The target was the hemocin immunity protein from Pasteurellaceae.

Target sequence: MGVIGPHEGKELDLMLRGLKNLALFYTDYNIPDGFIPYLESGFFKVKKIRINISNKNFFYYYIIYKQKHKRKAKKLSLLLEKSKNCFNSNYERKIGKLLGYSKDDIEFYIETCIYNTINLIP

Starting nanobody, numbered sequentially along the chain: QVQLQESGGGLVQPGGSLRLSCAASGFTFSSYAMSWVRQAPGEGREWVSSIRAGDGKTYYADSVKGRFTIARDNVKNTLYLLMDSLKSDDTAVYYCARIGHPIGSLSWGQGTQVTVSS

Here is the predicted structure of the unmutated complex.
Amino acid sequence: MGVIGPHEGKELDLMLRGLKNLALFYTDYNIPDGFIPYLESGFFKVKKIRINISNKNFFYYYIIYKQKHKRKAKKLSLLLEKSKNCFNSNYERKIGKLLGYSKDDIEFYIETCIYNTINLIP
Amino acid sequence: QVQLQESGGGLVQPGGSLRLSCAASGFTFSSYAMSWVRQAPGEGREWVSSIRAGDGKTYYADSVKGRFTIARDNVKNTLYLLMDSLKSDDTAVYYCARIGHPIGSLSWGQGTQVTVSS
Repeated sequence: MGVIGPHEGKELDLMLRGLKNLALFYTDYNIPDGFIPYLESGFFKVKKIRINISNKNFFYYYIIYKQKHKRKAKKLSLLLEKSKNCFNSNYERKIGKLLGYSKDDIEFYIETCIYNTINLIP
Repeated sequence: QVQLQESGGGLVQPGGSLRLSCAASGFTFSSYAMSWVRQAPGEGREWVSSIRAGDGKTYYADSVKGRFTIARDNVKNTLYLLMDSLKSDDTAVYYCARIGHPIGSLSWGQGTQVTVSS
């Protein structure tokens, strides 16, 4: 059975070790301070994406990546945009894989989406 | 800032009962589905129960069905877990969680320890 939050608090370490190619953060949860030296040096890049929920409601995603994974970061941004309007388990699998989650954790998350289907926001 | 604070854990004998509480702040509590997850020593975090926003529909892991009841109070911004017929296998730190979209979008508190031993 999958687990909840296997990467939380570990994103920087996993990326530095090459076990995670992309990290994702959002408006209510800032990019952790540990990333700052790597962003300033250019070792990591950030892609900021605005997601409009309604006329006055929006939020940002922040995708952190190394330059060699720029195409994966772009693919993730497109999937995040596509997934905002309607739940799609295939999009969720692709998102989870790009973020480096295991198959078991991805499938467990998708199963829990029944409980969260009215909230397609972070 | 999203903040979640669990309380109500303790030591209890098998067959006993506990009520856990979770105080929520920093977000519109009534707009979010909420969950309880637990973590036993040396294991990953296991989903226990969820309650939807709006209609309040409840969901339970098979291991706790019929013994645990999740509830919410949208006026007090508080989530509850009523635990009955506790077993030693229920020993864990219990976390109140807001699970969002996509995978990895999580907020949870510091947890409250539940220990079931004779």

All structures and binding outcomes here were predicted by computation, and none was measured in an experiment.

## Candidate 1: Position 32

What swapping the binder's tyrosine 32 to threonine did, basically, was reduce predicted binding relative to the starting design, the first reference. In CDR1, Tyr32 had rested against the target's Ile121, whereas the shorter threonine found no steady partner. The binder's His101 also lost its backbone hydrogen bond with Ile121, suggesting that the ring had helped hold the target's tail in place.

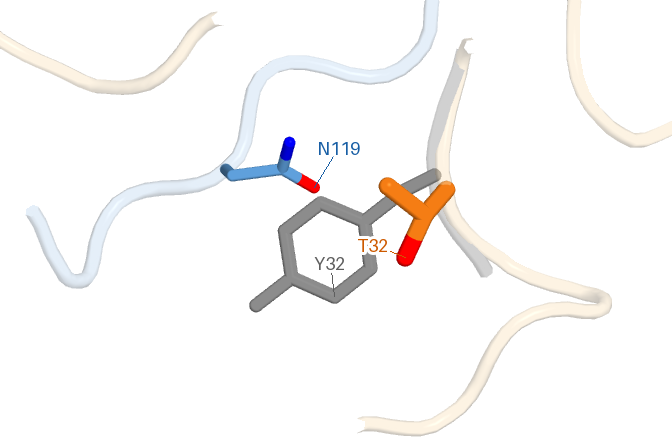
Tyrosine 32 to threonine near target Asn119, with the old binder overlaid on the new pose, the old side chain gray, the new one orange and the target blue. Only one of the repeated predictions is pictured each time, with dashes for its possible hydrogen bonds; the text follows the consensus of the predictions, so the two can differ.

## Candidate 2: Position 104

Put simply, glycine 104 to arginine made the modelled binder stick far less tightly. This CDR3 glycine had only grazed the target's Tyr101, and with arginine no reliable binding arrangement emerged. The loop may have lacked room for a long, charged side chain, or needed glycine's backbone flexibility.

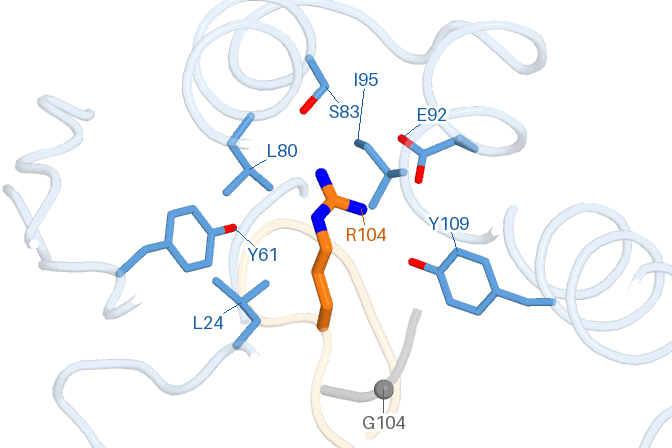
Glycine 104 to arginine, overlaid on the earlier pose near target Tyr61, Glu92 and Tyr109.

## Candidate 3: Positions 99 and 100

For isoleucine 99 to tyrosine with glycine 100 to tyrosine, the direction of predicted binding was sharply downward. In CDR3, Ile99 had brushed the target's Ile4 and Tyr109, while the Gly100 backbone hydrogen-bonded to that same tyrosine. The variant could not be placed with confidence. Neighboring aromatic rings may have crowded the loop, but neither could be blamed alone.

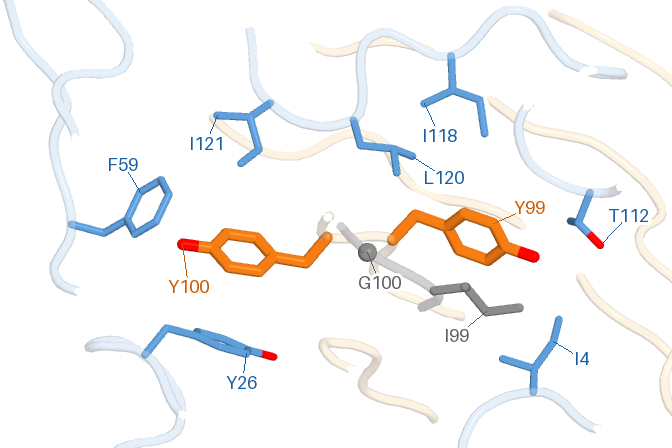
Isoleucine 99 and glycine 100 to tyrosines, with target Ile4, Tyr26 and Ile118.

## Candidate 4: Positions 99, 101 and 102

As a result of isoleucine 99 to tryptophan, histidine 101 to isoleucine and proline 102 to methionine, computed affinity fell steeply. The binder's His101 had hydrogen-bonded to the target's Glu92, and Pro102 had nestled among the target's Leu24, Tyr61, Leu80 and Ile95. No convincing pose remained. Isoleucine has no side-chain hydrogen-bonding group and methionine lacks proline's rigidity, so these losses, or the added bulk at 99, could have mattered.

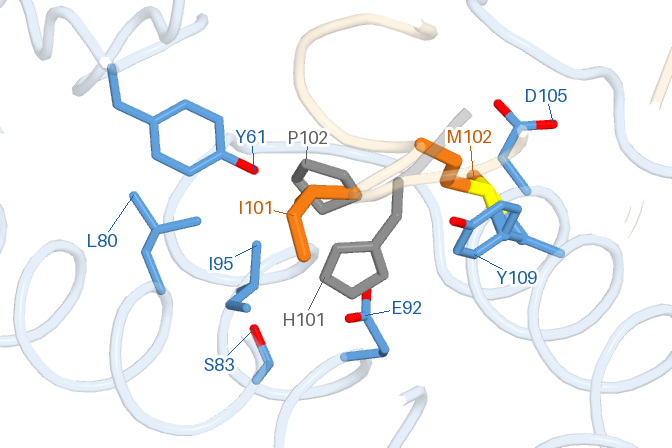
Histidine 101 to isoleucine and proline 102 to methionine, with target Tyr61, Leu80 and Glu92.

## Candidate 5: Positions 101 and 102

With histidine 101 to proline and proline 102 to tyrosine introduced, the predicted verdict was much weaker binding. The binder shifted, setting Pro101 against the target's Tyr26 and Tyr61, while Tyr102 reached the target's Leu24 and Leu99. The hydrogen bond to target Glu92 disappeared, as did contact between binder Ser105 and target Pro122. The new packing apparently did not repay those losses.

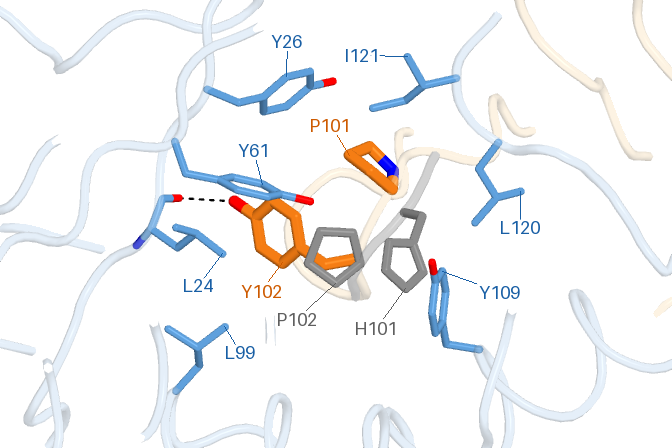
Histidine 101 to proline and proline 102 to tyrosine, with target Leu24, Tyr26 and Tyr61.

## Candidate 6: Positions 33, 101 and 105

What alanine 33 to glycine, histidine 101 to glutamate and serine 105 to isoleucine did together was cut predicted binding severely. Ala33 had scarcely met the target's Asn119, and Ser105 had lain against its Tyr26 and Pro122. Glutamate at 101 might have been repelled by the target's Glu92, although three swaps and no dependable pose left the cause open.

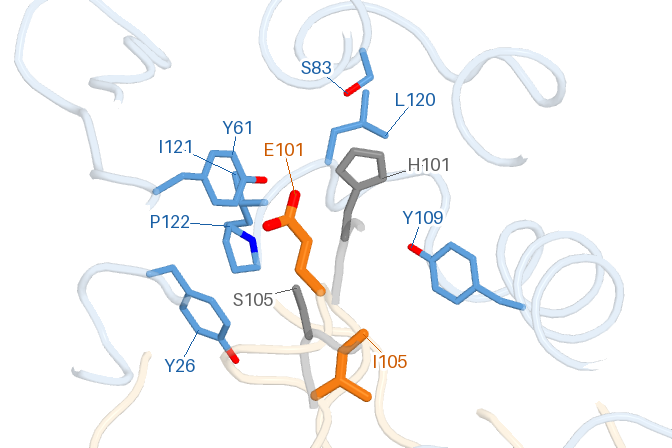
Histidine 101 to glutamate and serine 105 to isoleucine, overlaid on the earlier pose near target Tyr26, Tyr61 and Pro122.

## Candidate 7: Positions 32, 101 and 102

In plain terms, tyrosine 32 to lysine, histidine 101 to isoleucine and proline 102 to valine greatly loosened the binder's predicted grip. They removed the ring beside target Ile121, the side-chain partner of target Glu92 and the proline in the hydrophobic pocket. Any of these could have contributed, and the resulting structure was too uncertain to interpret.

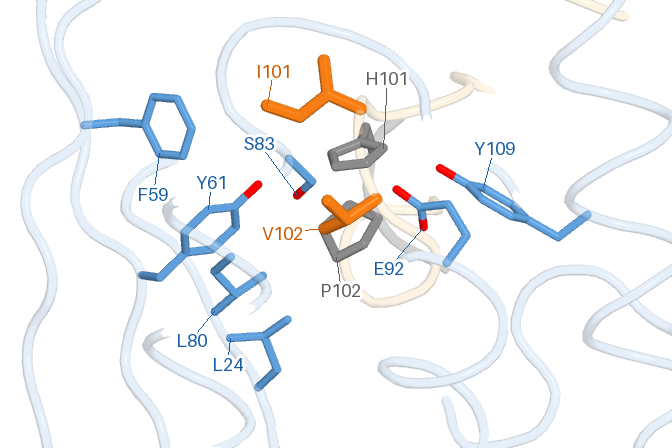
Histidine 101 to isoleucine and proline 102 to valine, with target Leu24, Tyr61 and Glu92.

## Candidate 8: Positions 52 and 102

Arginine 52 to aspartate, paired with proline 102 to leucine, sent computed binding far downward. Arg52 in CDR2 had only skimmed the target's Thr117, while Pro102 had occupied the pocket around target Leu80. No trustworthy pose appeared. Leucine is hydrophobic too, so proline's shape may have mattered, but the charge reversal at 52 could not be excluded.

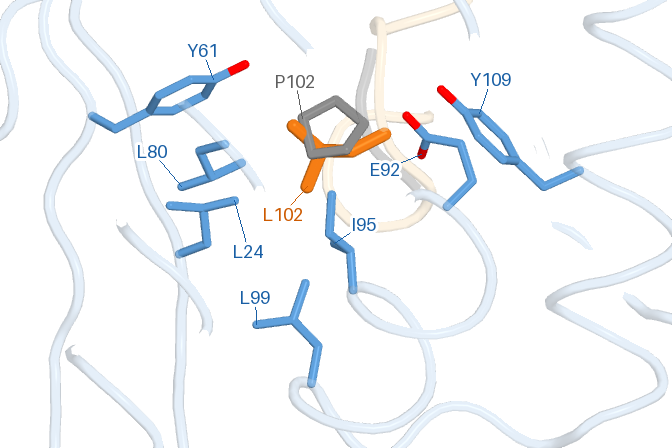
Proline 102 to leucine, with target Leu24, Tyr61, Leu80 and Ile95.

## Candidate 9: Position 99

Following the lone swap of isoleucine 99 to threonine, predicted affinity decreased greatly. Ile99 had made only glancing contact with the target's Ile4 and Tyr109, yet the variant had no well-defined placement. Those contacts did not explain so large a loss. Perhaps isoleucine supported the shape of CDR3 itself.

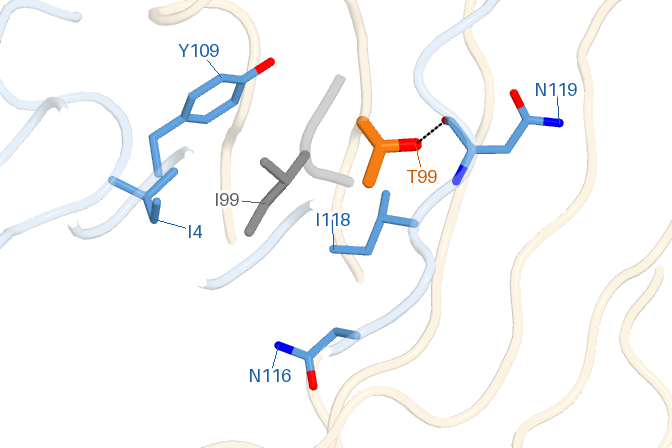
Isoleucine 99 to threonine, with target Ile4, Tyr109 and Asn116.

## Candidate 10: Position 33

Once alanine 33 to aspartate was introduced, the verdict for modelled binding was severe impairment. The small CDR1 alanine had sat just within reach of the target's Asn119, and its replacement yielded no credible complex. Partly burying a charge is costly without a compensating partner, which may have been the trouble here.

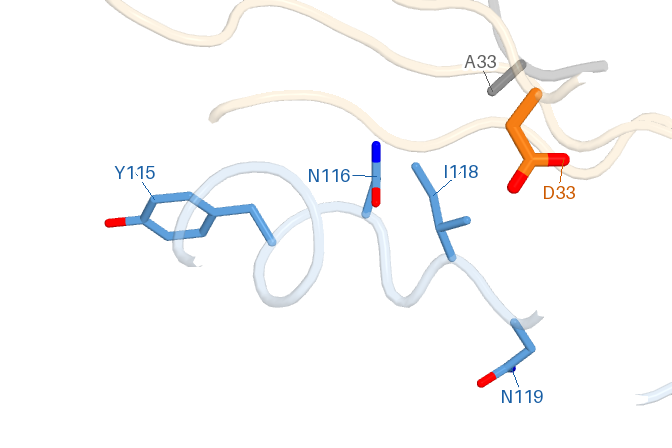
Alanine 33 to aspartate, with target Tyr115, Asn116 and Asn119.

## Candidate 11: Position 103

What isoleucine 103 to phenylalanine did was boost predicted binding. In CDR3, Ile103 had pressed against the target's Tyr101, Ile106 and Tyr109. Phenylalanine kept those partners, reached the target's Gly96 and Asp105, and hydrogen-bonded through its backbone to Glu92 and Tyr109. The broader ring seemed to suit this largely hydrophobic patch.

The binder also shifted. Its Ser31 met target Thr117 and its Ala33 met target Thr112, while Tyr32 and His101 let go of target Ile121, so the gain may not have been purely local. This design became the reference.

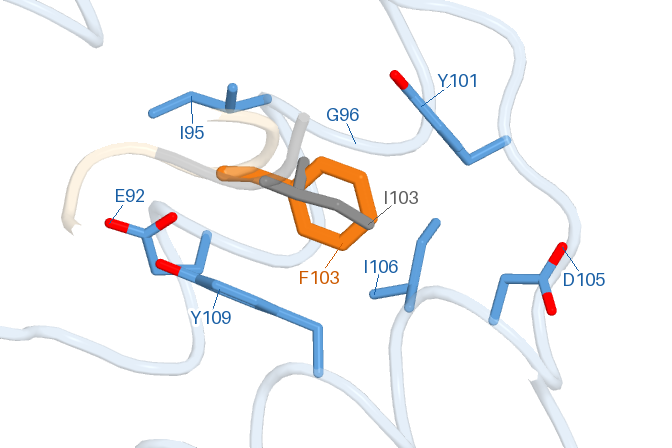
Isoleucine 103 to phenylalanine, with target Gly96, Tyr101, Ile106 and Tyr109.

## Candidate 12: Positions 35, 103 and 106

Put simply, serine 35 to glycine, phenylalanine 103 to aspartate and leucine 106 to tyrosine left a binder expected to stick far less tightly. Ser35 had lightly touched the target's Ile4, and Leu106 had leaned on its Ile4 and Glu8. No reliable pose survived. Placing a charge at 103, among hydrophobic partners and near target Asp105, was a plausible cause, though it was not tested alone.

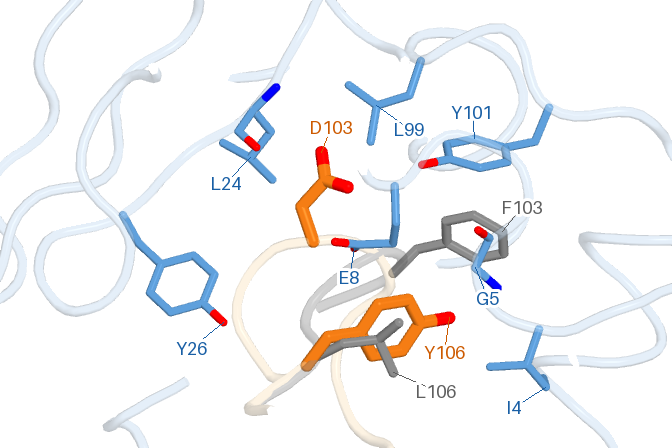
Phenylalanine 103 to aspartate and leucine 106 to tyrosine, overlaid on the earlier pose near target Ile4, Tyr26 and Tyr101.

## Candidate 13: Position 50

For serine 50 to aspartate, predicted binding pointed steeply down. This CDR2 serine had made faint contact with the target's Ile4 and Thr112, and the variant's position on the target was unresolved. A spot that accepted a small, neutral side chain may have been too sheltered from water for a charged one.

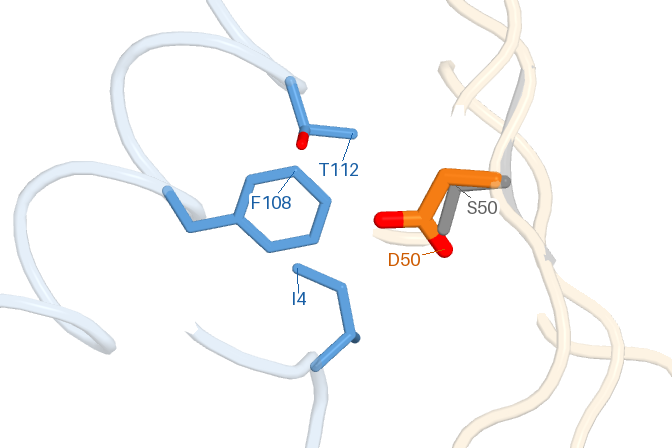
Serine 50 to aspartate, overlaid on the earlier pose near target Ile4, Phe108 and Thr112.

## Candidate 14: Position 55

As a result of aspartate 55 to leucine, computed affinity dropped heavily. Asp55 in CDR2 had rested on the target's Tyr115. Leucine might seem a natural neighbor for an aromatic ring, but no convincing arrangement emerged, and that contact offered no explanation. Aspartate often stabilizes tight turns and may have done so here.

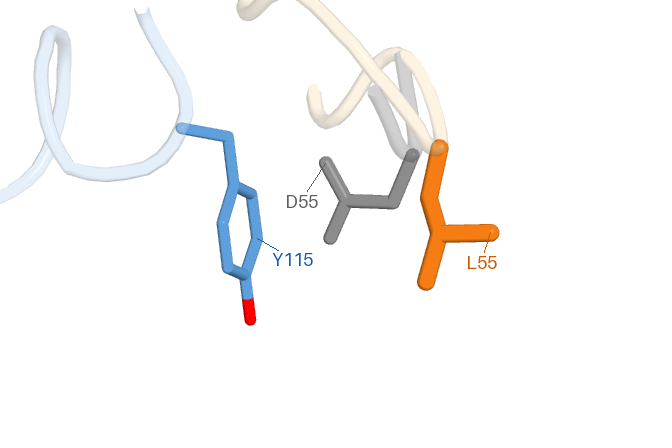
Aspartate 55 to leucine, overlaid on the earlier pose beside target Tyr115.

## Candidate 15: Positions 101, 103 and 106

With histidine 101 to lysine, phenylalanine 103 back to isoleucine and leucine 106 to tyrosine, the verdict for predicted binding was improvement. Lys101 kept histidine's hydrogen bond to the backbone of target Ser83 and also reached that of Cys86. It lay against the target's Phe87 and Glu92, although the hydrogen bond to Glu92 was gone. A long, positively charged side chain plausibly suited these backbone oxygens and the nearby acid.

Ile103 retained the target's Tyr101, Ile106 and Tyr109, while Tyr106 added target Gly5 to leucine's contacts. No single swap could be credited, and all three passed into the new reference.

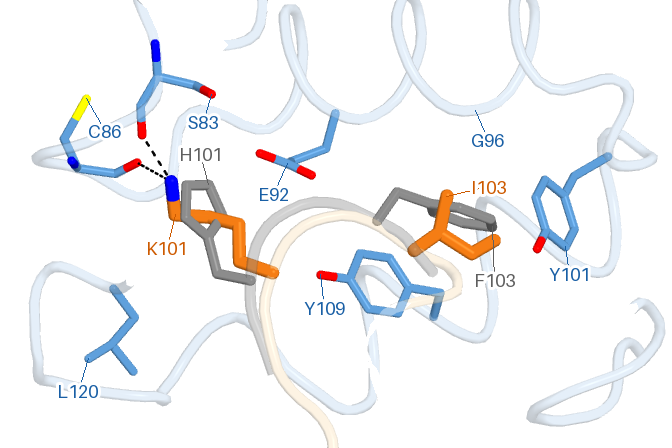
Histidine 101 to lysine and phenylalanine 103 to isoleucine, with target Ser83, Cys86, Glu92 and Tyr109.

## Candidate 16: Positions 102, 103 and 105

What proline 102 to phenylalanine, isoleucine 103 to leucine and serine 105 to valine did, basically, was weaken modelled binding greatly. Phe102 traded the target's Leu24 for Ser83, Leu103 kept its packing but lost the backbone hydrogen bond to target Tyr109, and Val105 exchanged target Pro122 for Leu24.

Nearby, the binder's Lys101 stopped packing against target Phe87 and Glu92, and its Ile99 lost a hydrogen bond to target Asn116. The combined swaps may have disturbed how the whole loop sat.

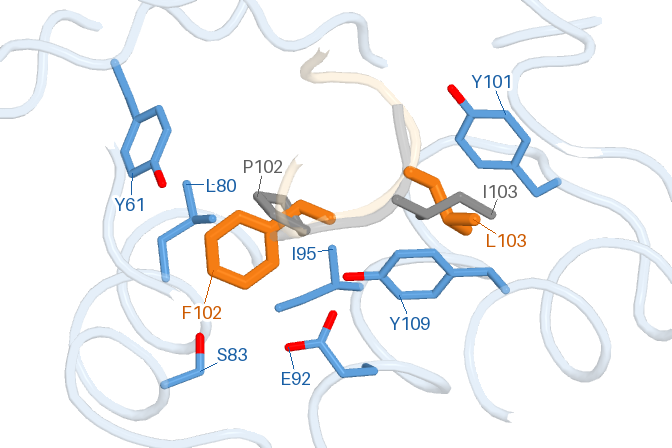
Proline 102 to phenylalanine and isoleucine 103 to leucine, with target Tyr61, Leu80, Tyr101 and Tyr109.

## Candidate 17: Positions 59 and 100

In short, tyrosine 59 to tryptophan and glycine 100 to glutamine tightened the binder's predicted hold. In CDR2, Trp59 gave up tyrosine's hydrogen bond to target Glu111 but covered Thr112 as well as Phe108 and Glu111. Gln100 exchanged glycine's backbone bond to target Tyr109 for contact with Ile121.

Elsewhere, the binder's Tyr32 engaged target Asn116 and Ile118, while its Ile99 and Lys101 shed some packing. The larger side chains may have covered the surface better, though their effects could not be separated. Both were carried into the new reference.

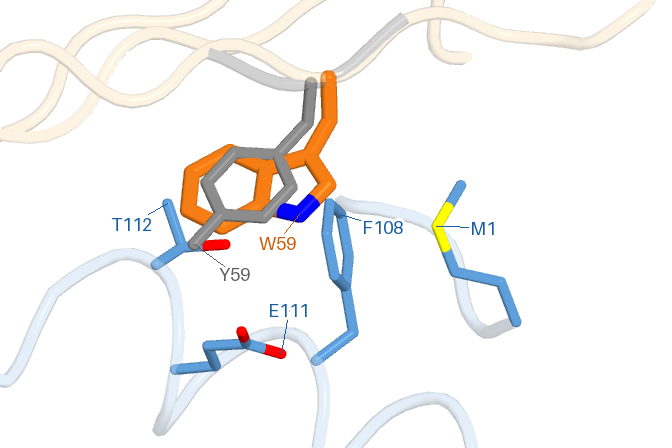
Tyrosine 59 to tryptophan, with target Phe108, Glu111 and Thr112.

## Candidate 18: Position 106

Swapping tyrosine 106 to valine moved predicted binding sharply downward. Valine kept the backbone hydrogen bond to target Tyr26 but lost the ring's contacts with Ile4 and Tyr109. The binder shifted, and its Ser31 came away from target Thr117 and Ile118. Valine was probably too short for a site where both leucine and tyrosine had reached target Ile4. The reference stayed unchanged.

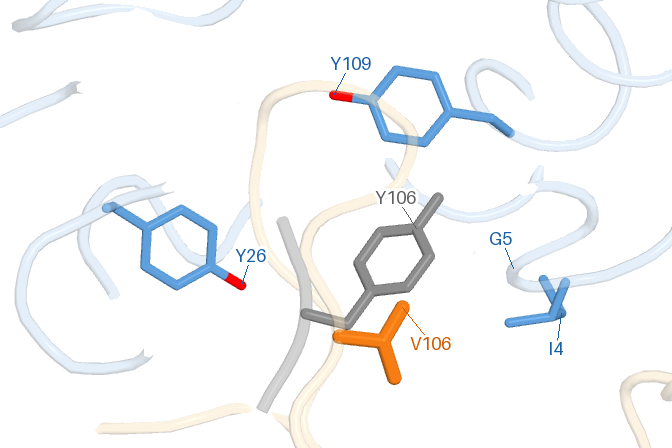
Tyrosine 106 to valine, with target Ile4, Gly5, Tyr26 and Tyr109.

## What the predictions favored

Candidate 17 was the best design overall, with far better predicted binding than the start. It carried tyrosine 59 to tryptophan, glycine 100 to glutamine, histidine 101 to lysine and leucine 106 to tyrosine.

Final sequence: QVQLQESGGGLVQPGGSLRLSCAASGFTFSSYAMSWVRQAPGEGREWVSSIRAGDGKTWYADSVKGRFTIARDNVKNTLYLLMDSLKSDDTAVYYCARIQKPIGSYSWGQGTQVTVSS

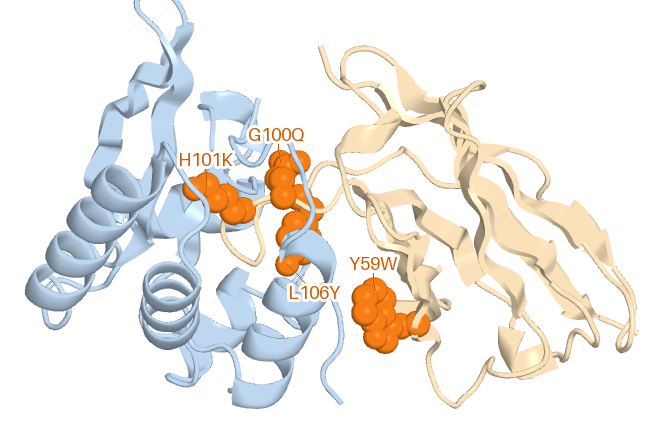
The whole final complex, with the target pale blue, the binder pale orange and side chains that differ from the start as orange spheres.

The predictions favored an interface built around CDR3. Position 101 suited a hydrogen-bond donor, with lysine reaching the target's Ser83 and Cys86 backbone beside Glu92. Pro102 fitted the pocket formed by target Leu24, Tyr61, Leu80 and Ile95, and every candidate replacing it fared much worse, though always with other swaps present. Position 103 suited hydrophobic isoleucine or phenylalanine against target Tyr101, Ile106 and Tyr109, while 106 favored a side chain large enough to reach target Ile4.

Around that core, the binder's aromatic Trp47 and Trp59 covered target Phe108, and its Ser31 and Tyr32 held the target's tail from Asn116 to Ile118. The binder's Arg45 and Lys57 formed salt bridges with target Glu8 and Glu111, respectively.

The predictions argued against aspartate at binder positions 33 or 50, threonine at 32 or 99, leucine at 55, arginine at 104 and valine at 106. They favored keeping Ala33, Ser50, Ile99 and Gly104, where light contact with the target had not meant freedom to change.